Student: The target is the Fe-S cluster assembly ATPase SufC from Ezakiella: MLLKLENISASIEDKEILKGINLDVKPGEVHVVMGPNGSGKSTLANVIMNTGGYTVTNGKITFKGEDVTDEGPEKRGRMGMFMSYQNPVDIPGVTLENFIRASMKARDKEVGFFELRDKMDAVMEELHMDPSYKDRYVNVGFSGGEKKKSEILQLLMLEPELAILDETDSGLDVDAIDVVGRGIEKFRERDNSSLIVITHHHEILRHVYSDYVHVIMDGKLVKTGTEDLMQRIDAEGFGFLRG

The starting design is a 77-residue minibinder: MTEEFKERMKILLKVVREEEPDFSEEKLEEFMEGAEKRGIDPDSKEFNLLAKNFLADQLGDPKLAEKIMKKYLKKLQ

A model of the two together, with the target as the first chain:
């Protein structure tokens, strides 16, 4: 078992958002999480990564056999978690190359100076990203599409065991769909790469076969299924699950 | 910024200004805010590496940046 959530409840500012979530992710599995706006689906991603200021009020999170419920995002990252940010922020004064090098070193991934640059060039070529961006400050002056490529570059360079992609907003941008989809295809070429994708835009999911589809409503996991469940949600929305 | 980040910024700015008295508080604040918004713990190895890179870039002197970071980390102990 790679990731296990056992009866996870989580709150922010004394408001309970997740209400007893159970989720099992095995190595190499692709899990899709869907739900209406306000259901808690983005909260789930933040709780798994321990970001966003949420507090786990009940339950346990286990990753690679270790209880990480109270561990911060840096330790979860060292253990092999990665989360993409929906709105990646600028970091003036730090080049993209140096940011990735620091992130790799923080994960105990030592690389040679030229080895890192060669790998970055190869991945950037696949993303159609100008290699001169290695020397620009993180996201400063980047278009939205370039910021998305920067996030996917980080995913592919860090090679996590579990990637959490919160793509709830990406369905509004055709270029973002393409970048994320190609990134998923490339990430999945590695053996035992595991993925949680939060989206209801099937265009992204054409790039990957999902093992499970989970629906969250009002902070609860109300249904788990496969491709058939996703197709029904695409056709009918979430109303059939409300009762 | 959180109180933790504000406190770390104050300490780092003081140490930087021992070597570069006119160093911009505003530039340091922008870096600190960027790191905070990406979920980087100000007491982490990742933060320390990023702060060193930031200082090396802003000062144009990687050896001075390393000296400053060593002093900064010593003050936190």
């Amino acid at each position: 078992m790679l990731l296990k959530l056992e009866n996870i409840s989580a709150s922010i500012e004394d408001k309970e958002i997740l209400k007893g979530i159970n989720l099992d992710v095995k190595p190499g599995e692709v899990h899709v999480v869907m739900g209406p706006n306000g259901s808690g689906k983005s909260t789930l991603a933040n709780v798994i990564m321990n970001t966003g200021g949420y507090t786990v009020t009940n339950g346990k999170i286990t990753f690679k056999g270790e209880d990480v419920t109270d561990e911060g995002p840096e330790k979860r990252g060292r253990m092999g978690m990665f989360m993409s940010y929906q709105n990646p922020v600028d970091i003036p004064g730090v080049t993209l190359e140096n940011f990735i090098r620091a992130s790799m070193k923080a994960r105990d991934k030592e690389v040679g100076f030229f080895e890192l640059r060669d790998k970055m060039d190869a991945v950037m070529e696949e993303l159609h990203m100008d290699p001169s961006y290695k020397d620009r400050y993180v996201n400063v002056g980047f278009s939205g599409g370039e910021k998305k490529k920067s996030e996917i570059l980080q995913l592919l360079m860090l090679e996590p065991e579990l990637a959490i992609l919160d793509e709830t907003d990406s369905g509004l941008d055709v270029d973002a769909i393409d970048v994320v989809g190609r990134g998923i295809e490339k990430f999945r070429e590695r053996d035992n790469s595991s993925l949680i994708v939060i989206t209801h835009h099937h265009e992204i999911l054409r790039h990957v076969y999902s093992d499970y589809v989970h629906v969250i409503m009002d902070g609860k996991l109300v249904k788990t299924g496969t491709e058939d469940l996703m197709q029904r949600i695409d056709a009918e929305g979430f109303g059939f699950l409300r009762g | 910024m959180t109180e933790e980040f504000k406190e770390r910024m104050k300490i780092l700015l003081k140490v930087v200004r021992e070597e570069e008295p006119d160093f911009s508080e505003e530039k340091l604040e922008e870096f600190m805010e960027g790191a905070e918004k990406r979920g980087i713990d100000p007491d982490s190895k990742e933060f320390n590496l990023l702060a060193k890179n930031f200082l090396a870039d802003q000062l144009g002197d990687p050896k001075l940046a390393e000296k400053i970071m060593k002093k900064y980390l010593k003050k936190l102990q």

How does it sit?

Tutor: Every structure and binding outcome here is computed, not measured. The binder's helix 2 lies against the target's loop residues V89, I91 and V94, with binder R38 forming a salt bridge to target E151. Helix 3 runs along the target's helical stretch from N98 to A106 and reaches its G93 and Y137. This design is our first reference, the best so far, on which each round builds.

Student: Binder I40 grazes target F99, and F54 rests on target G93. Would I40L with F54Y damage the interface?

Tutor: Yes, binding likely suffers greatly. No reliable pose emerges, so contacts cannot tell us which substitution is responsible.

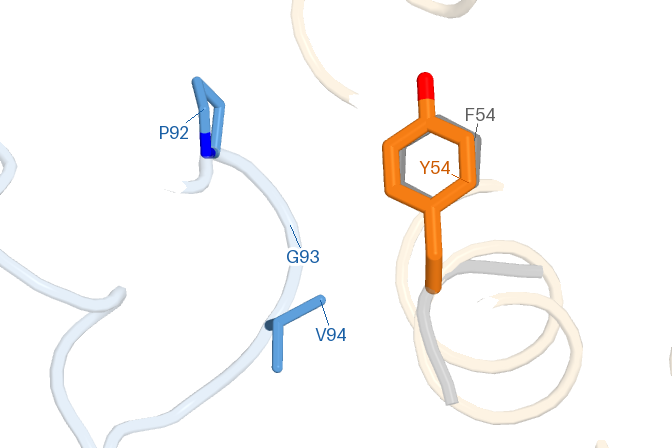
F54Y near target P92, G93 and V94, with the old side chain gray, the new one orange and target residues blue. Dashes in these pictures mark polar contacts in a single prediction; the description keeps to bonds found in a majority of the models.

Student: Binder F31 packs against target I91 and V94, while G34 skims the target's V89, D90 and I91. Tell me plainly whether F31L with G34K helps or harms.

Tutor: It harms predicted binding severely, leaving no dependable pose. Leucine may cover the hydrophobic patch less well, or lysine may crowd the loop.

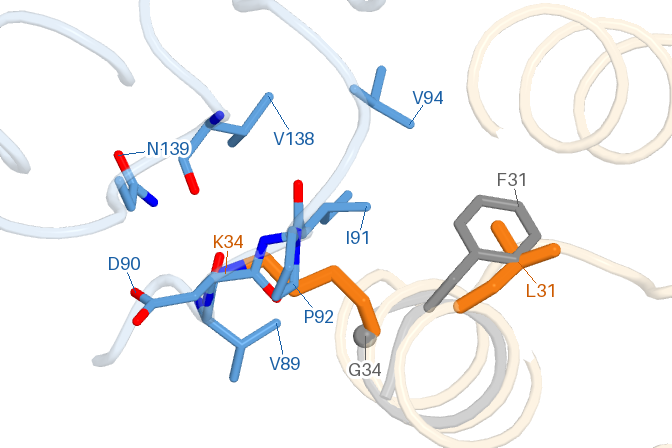
F31L and G34K beside target V89, D90, I91 and V94.

Student: Binder K37 leans on target V89, and L50 on target F99 and A102. Does K37E with L50I strengthen binding?

Tutor: No, predicted binding stays about the same, and the reference stands. The pose differs, though: E37 has no lasting contact, and I50 meets the target's F114 and R117. A similar outcome can hide a different interface.

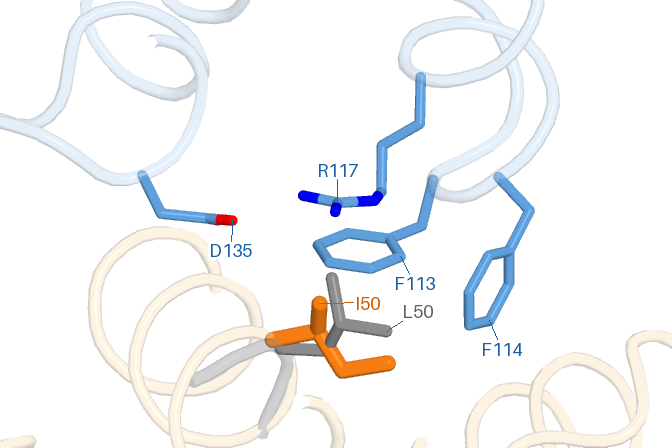
L50I with target F114 and R117.

Student: Binder E30 brushes target P92, and N53 packs against target N98. Is E30D with N53D expected to enhance or reduce affinity?

Tutor: It is expected to enhance it, and both enter the reference. Each aspartate keeps its predecessor's contact, while binder S44 leaves target E74. The contacts don't explain the gain.

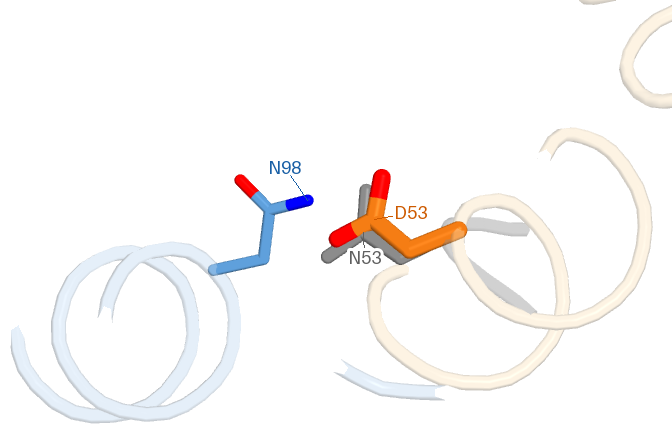
N53D beside target N98.

Student: Binder E4 has no stable target contact. R38 packs against the target's V89, I91 and F99, hydrogen-bonds to its Y85, V89 and Q154, and pairs with its E151. Tell me if E4K with R38A compromises binding.

Tutor: It doesn't; predicted binding strengthens, and both carry forward. K4 also stays off the target, and A38 retains only the backbone hydrogen bond to target Y85. Perhaps burying a charged arginine among hydrophobic residues costs more than its bonds repay, though E4K could contribute indirectly.

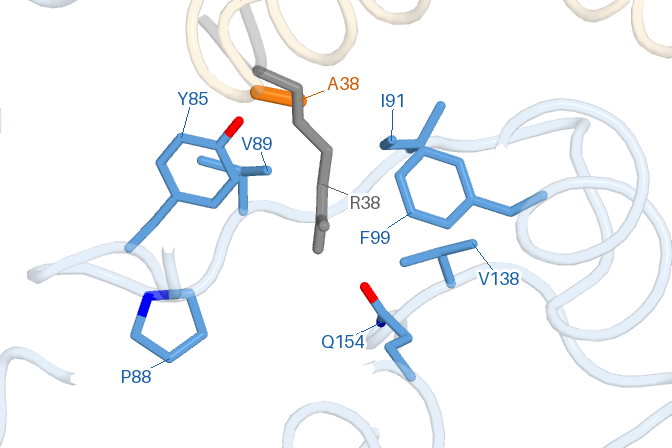
R38A among target Y85, V89, I91, F99 and Q154.

Student: Binder G34 still skims the target's V89 to I91, and D57 packs and hydrogen-bonds with target Y137. Suppose G34E and D57E were introduced. What would happen?

Tutor: Binding would probably weaken drastically, with no convincing pose. A glutamate at 34 might crowd the loop or repel target D90, but D57E could share the blame.

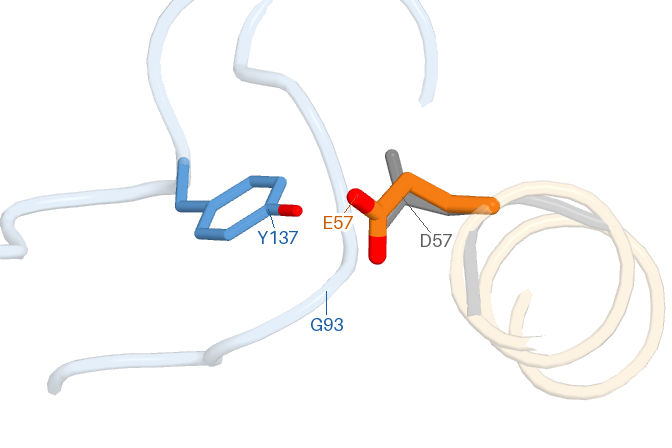
D57E near target G93 and Y137.

Student: Binder D30 just reaches target P92, and L50 sits on target F99 and A102. Would D30E with L50F damage the interface?

Tutor: Yes, binding likely suffers badly, and the pose becomes uncertain. Glutamate at 30 was compatible with the starting pose, so I suspect the phenylalanine is too bulky against the target helix.

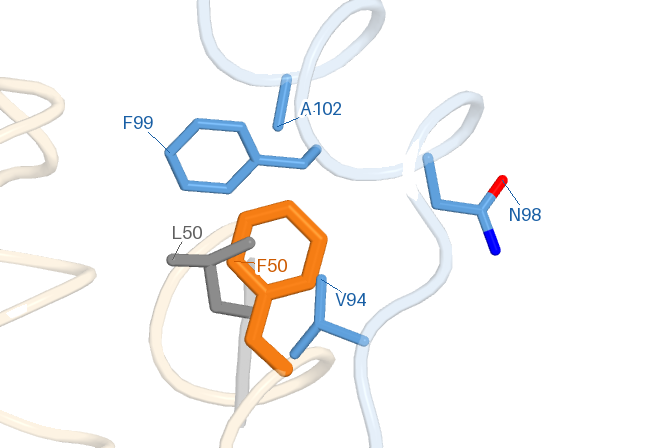
L50F among target V94, N98, F99 and A102.

Student: Binder D57 hydrogen-bonds to target Y137, and Q58 lightly touches target G93 and Y137. Does D57E with Q58N help or harm?

Tutor: It harms predicted binding. E57 keeps the hydrogen bond and packing with Y137, while N58 grazes only G93, which hardly explains the decline. Since D57E permits a pose here, G34E looks the likelier cause of the earlier collapse.

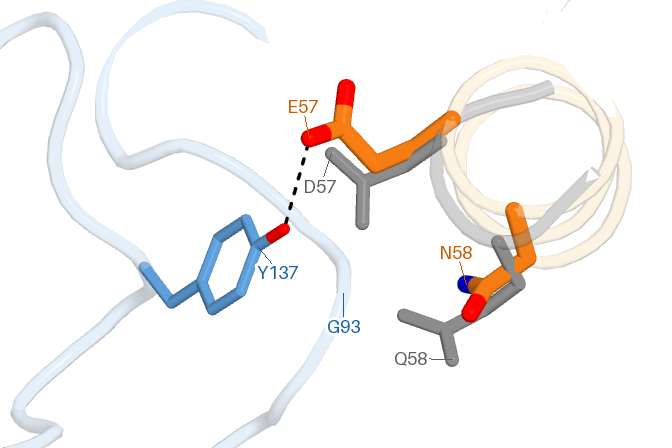
D57E and Q58N beside target G93 and Y137.

Student: Binder G39 brushes target P73 and Y85, and D57 holds target Y137. Does G39E with D57W strengthen binding?

Tutor: No, predicted binding gets far weaker. In a different pose, E39 finds no steady partner and W57 lies on the target's R101, A102 and K105. Losing the loop glycine's flexibility or adding tryptophan's bulk could each upset the original fit.

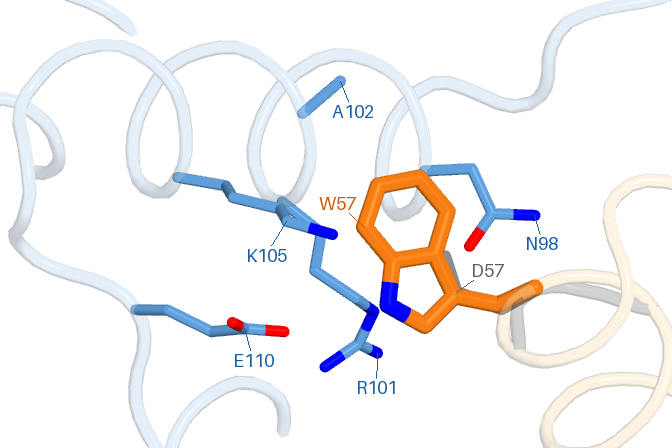
W57 of D57W with target R101, A102 and K105.

Student: Binder K45 has a backbone hydrogen bond to target E74, and Q58 skims target G93 and Y137. Is K45R with Q58R expected to enhance or reduce affinity?

Tutor: It is expected to reduce it sharply. R45 keeps that bond, and adds a hydrogen bond to the target's K105 backbone and a salt bridge to its D108. R58 loses steady contact. The added bonds do not rescue the pair, and the size of the drop remains unexplained.

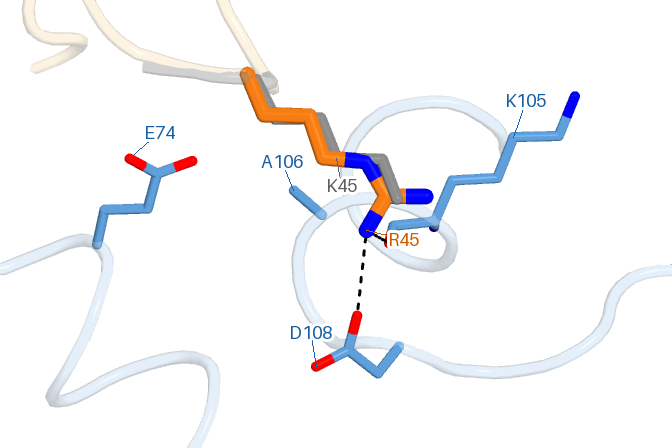
K45R with target E74, K105 and D108.

Student: Take binder G34, beside the target's V89 to I91, and D57, on target Y137. Tell me if G34K with D57I compromises binding.

Tutor: Yes, predicted binding is heavily compromised, without a trustworthy pose. Every charged replacement at 34 has ended this way, suggesting a poor fit against that loop. Isoleucine also cannot make aspartate's side-chain hydrogen bond.

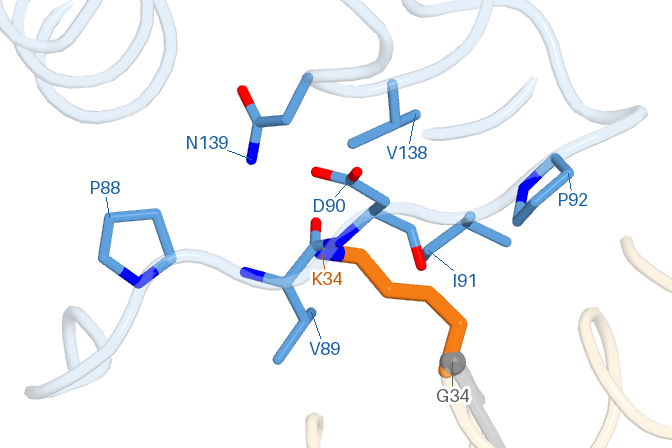
G34K against target V89, D90 and I91.

Student: Binder F5 makes no steady target contact, and K37 rests on target V89. Suppose we introduce F5Y and K37R?

Tutor: Binding would likely improve, and this becomes the reference. The pose shifts: Y5 grazes target E74, while R37 packs on target Y85 and hydrogen-bonds to the target's N87 backbone. Binder E36 gains target P73, and A38 trades its bond to target Y85 for a backbone bond to target R107 and packing on F99. Binder F31 lets go of target V94, and K45 loses its bond to target E74. Arginine's guanidinium may suit an aromatic ring beside exposed backbone, though neither substitution is tested alone.

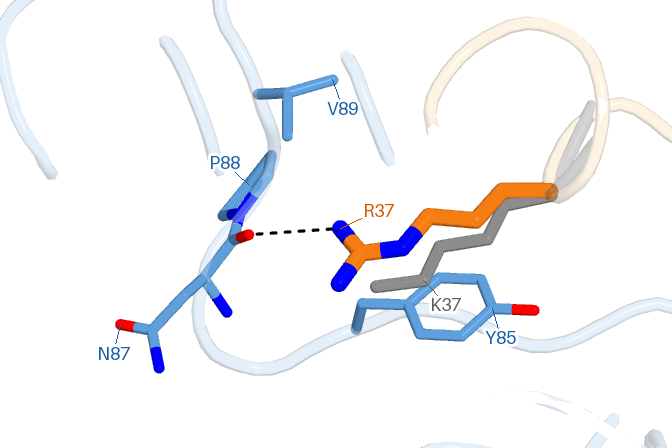
K37R with target Y85, N87 and V89.

Student: Now binder Y5 grazes target E74, and G34 skims target V89, I91 and F99. Would Y5F with G34F damage the interface?

Tutor: Yes, binding likely suffers. F5 still grazes E74, and F34 packs on the target's I91, F99 and V138. Binder I40 and L50 gain target F99 but lose target A102 and V94 respectively, and R37 loses its bond to target N87. The ring may be nudging helix 2 out of position.

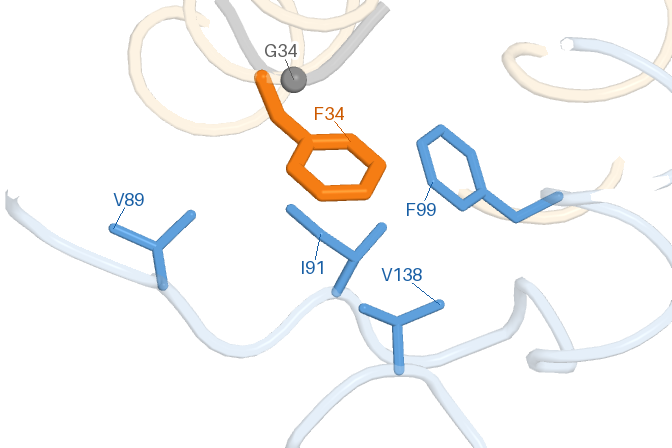
G34F among target V89, I91, F99 and V138.

Student: Binder T2 packs against target P73, and R37 engages target Y85 and N87. Plainly, does T2Q with R37T help or harm?

Tutor: It harms predicted binding greatly. Q2 touches both target G72 and P73, and T37 stays on Y85 but lacks the N87 bond. Threonine is probably too short to make it, although T2Q may also matter.

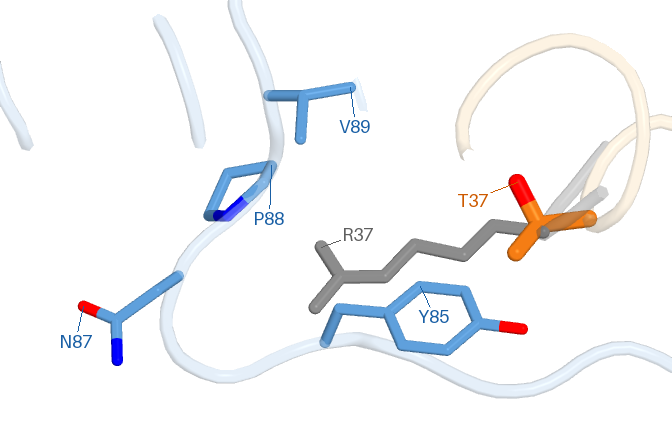
R37T beside target Y85 and N87.

Student: Binder G34 lies lightly against target V89, I91 and F99, and I40 packs on target A102. Does G34V with I40F strengthen binding?

Tutor: No, predicted binding gets weaker. V34 packs on those same residues, F40 spreads over the target's F99, A102, S103 and A106, and binder L50 gains F99. Yet R37 again loses target N87, so the added bulk may disturb a more useful contact.

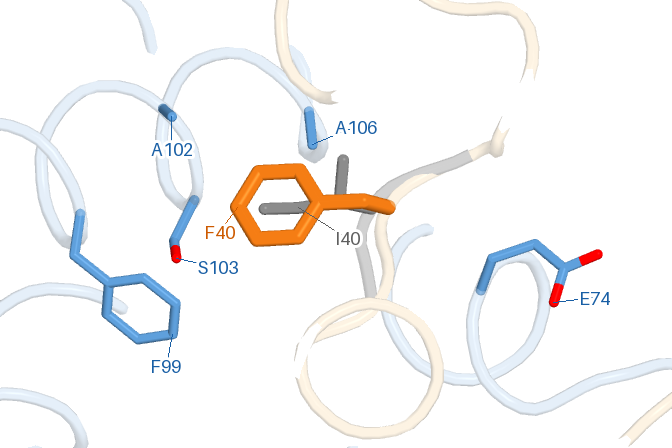
I40F with target F99, A102, S103 and A106.

Student: Binder R37 holds target Y85 and N87, while D53 just touches target G93, V94 and N98. Is R37W with D53T expected to enhance or reduce affinity?

Tutor: It is expected to reduce it. W37 packs along the target's M83, S84 and Y85, hydrogen-bonding to the M83 backbone instead of N87. T53 grazes only G93 and V94. Binder D30 gains target V89, but L50 loses target V94 and F54 loses target P92. Accommodating tryptophan may pull helix 3 out of place, though D53T could do that too.

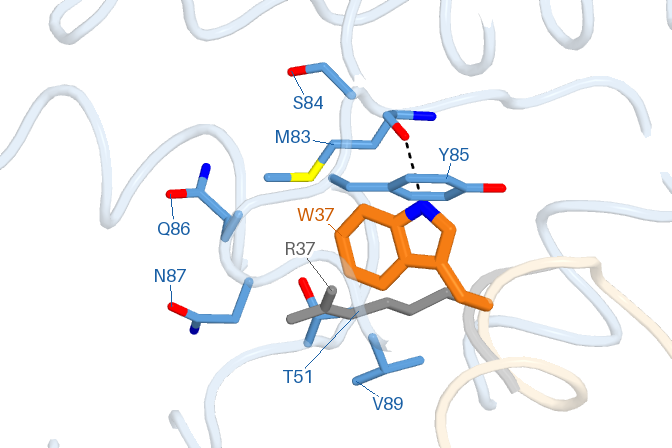
R37W with target M83, S84, Y85 and N87.

Student: Which design comes out best overall?

Tutor: The reference established by F5Y and K37R, which also carries E4K, E30D, R38A and N53D. It is predicted to bind far better than the start, with a confidently modelled interface.

Its sequence is: MTEKYKERMKILLKVVREEEPDFSEEKLEDFMEGAERAGIDPDSKEFNLLAKDFLADQLGDPKLAEKIMKKYLKKLQ

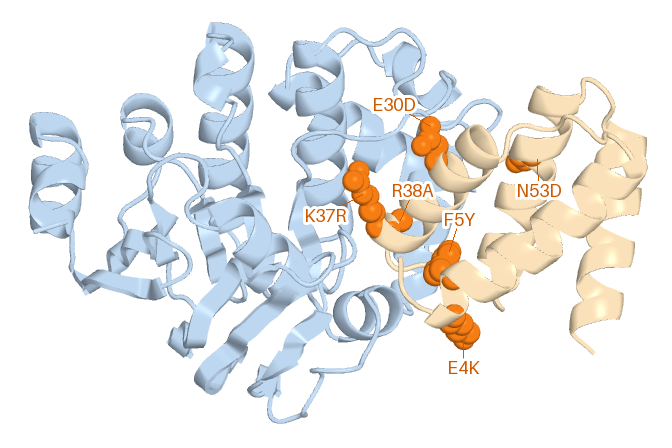
The final complex, with the target pale blue, the binder pale orange and side chains differing from the start as orange spheres.

Student: What does this target want from a binder?

Tutor: The predictions favor hydrophobic side chains of the existing sizes: binder F31 on target I91, I40 on A102, L50 on V94, N98 and A102, and F54 on P92. They favor arginine at binder 37, reaching the target's Y85 and N87 backbone, and a small residue at 38 against target F99. At the edges, binder T2 and E36 meet target P73, E46 meets target A102 and K105, and a short, polar D57 meets target P92 and G93.

They also favor keeping glycine at binder 34: every replacement fares worse, and charged ones leave no reliable pose. Avoid those, and be wary of aromatic rings at 37, 40, 50 or 57. Because the substitutions come in pairs, each preference is an inference, but extra contacts alone repeatedly fail to improve predicted binding.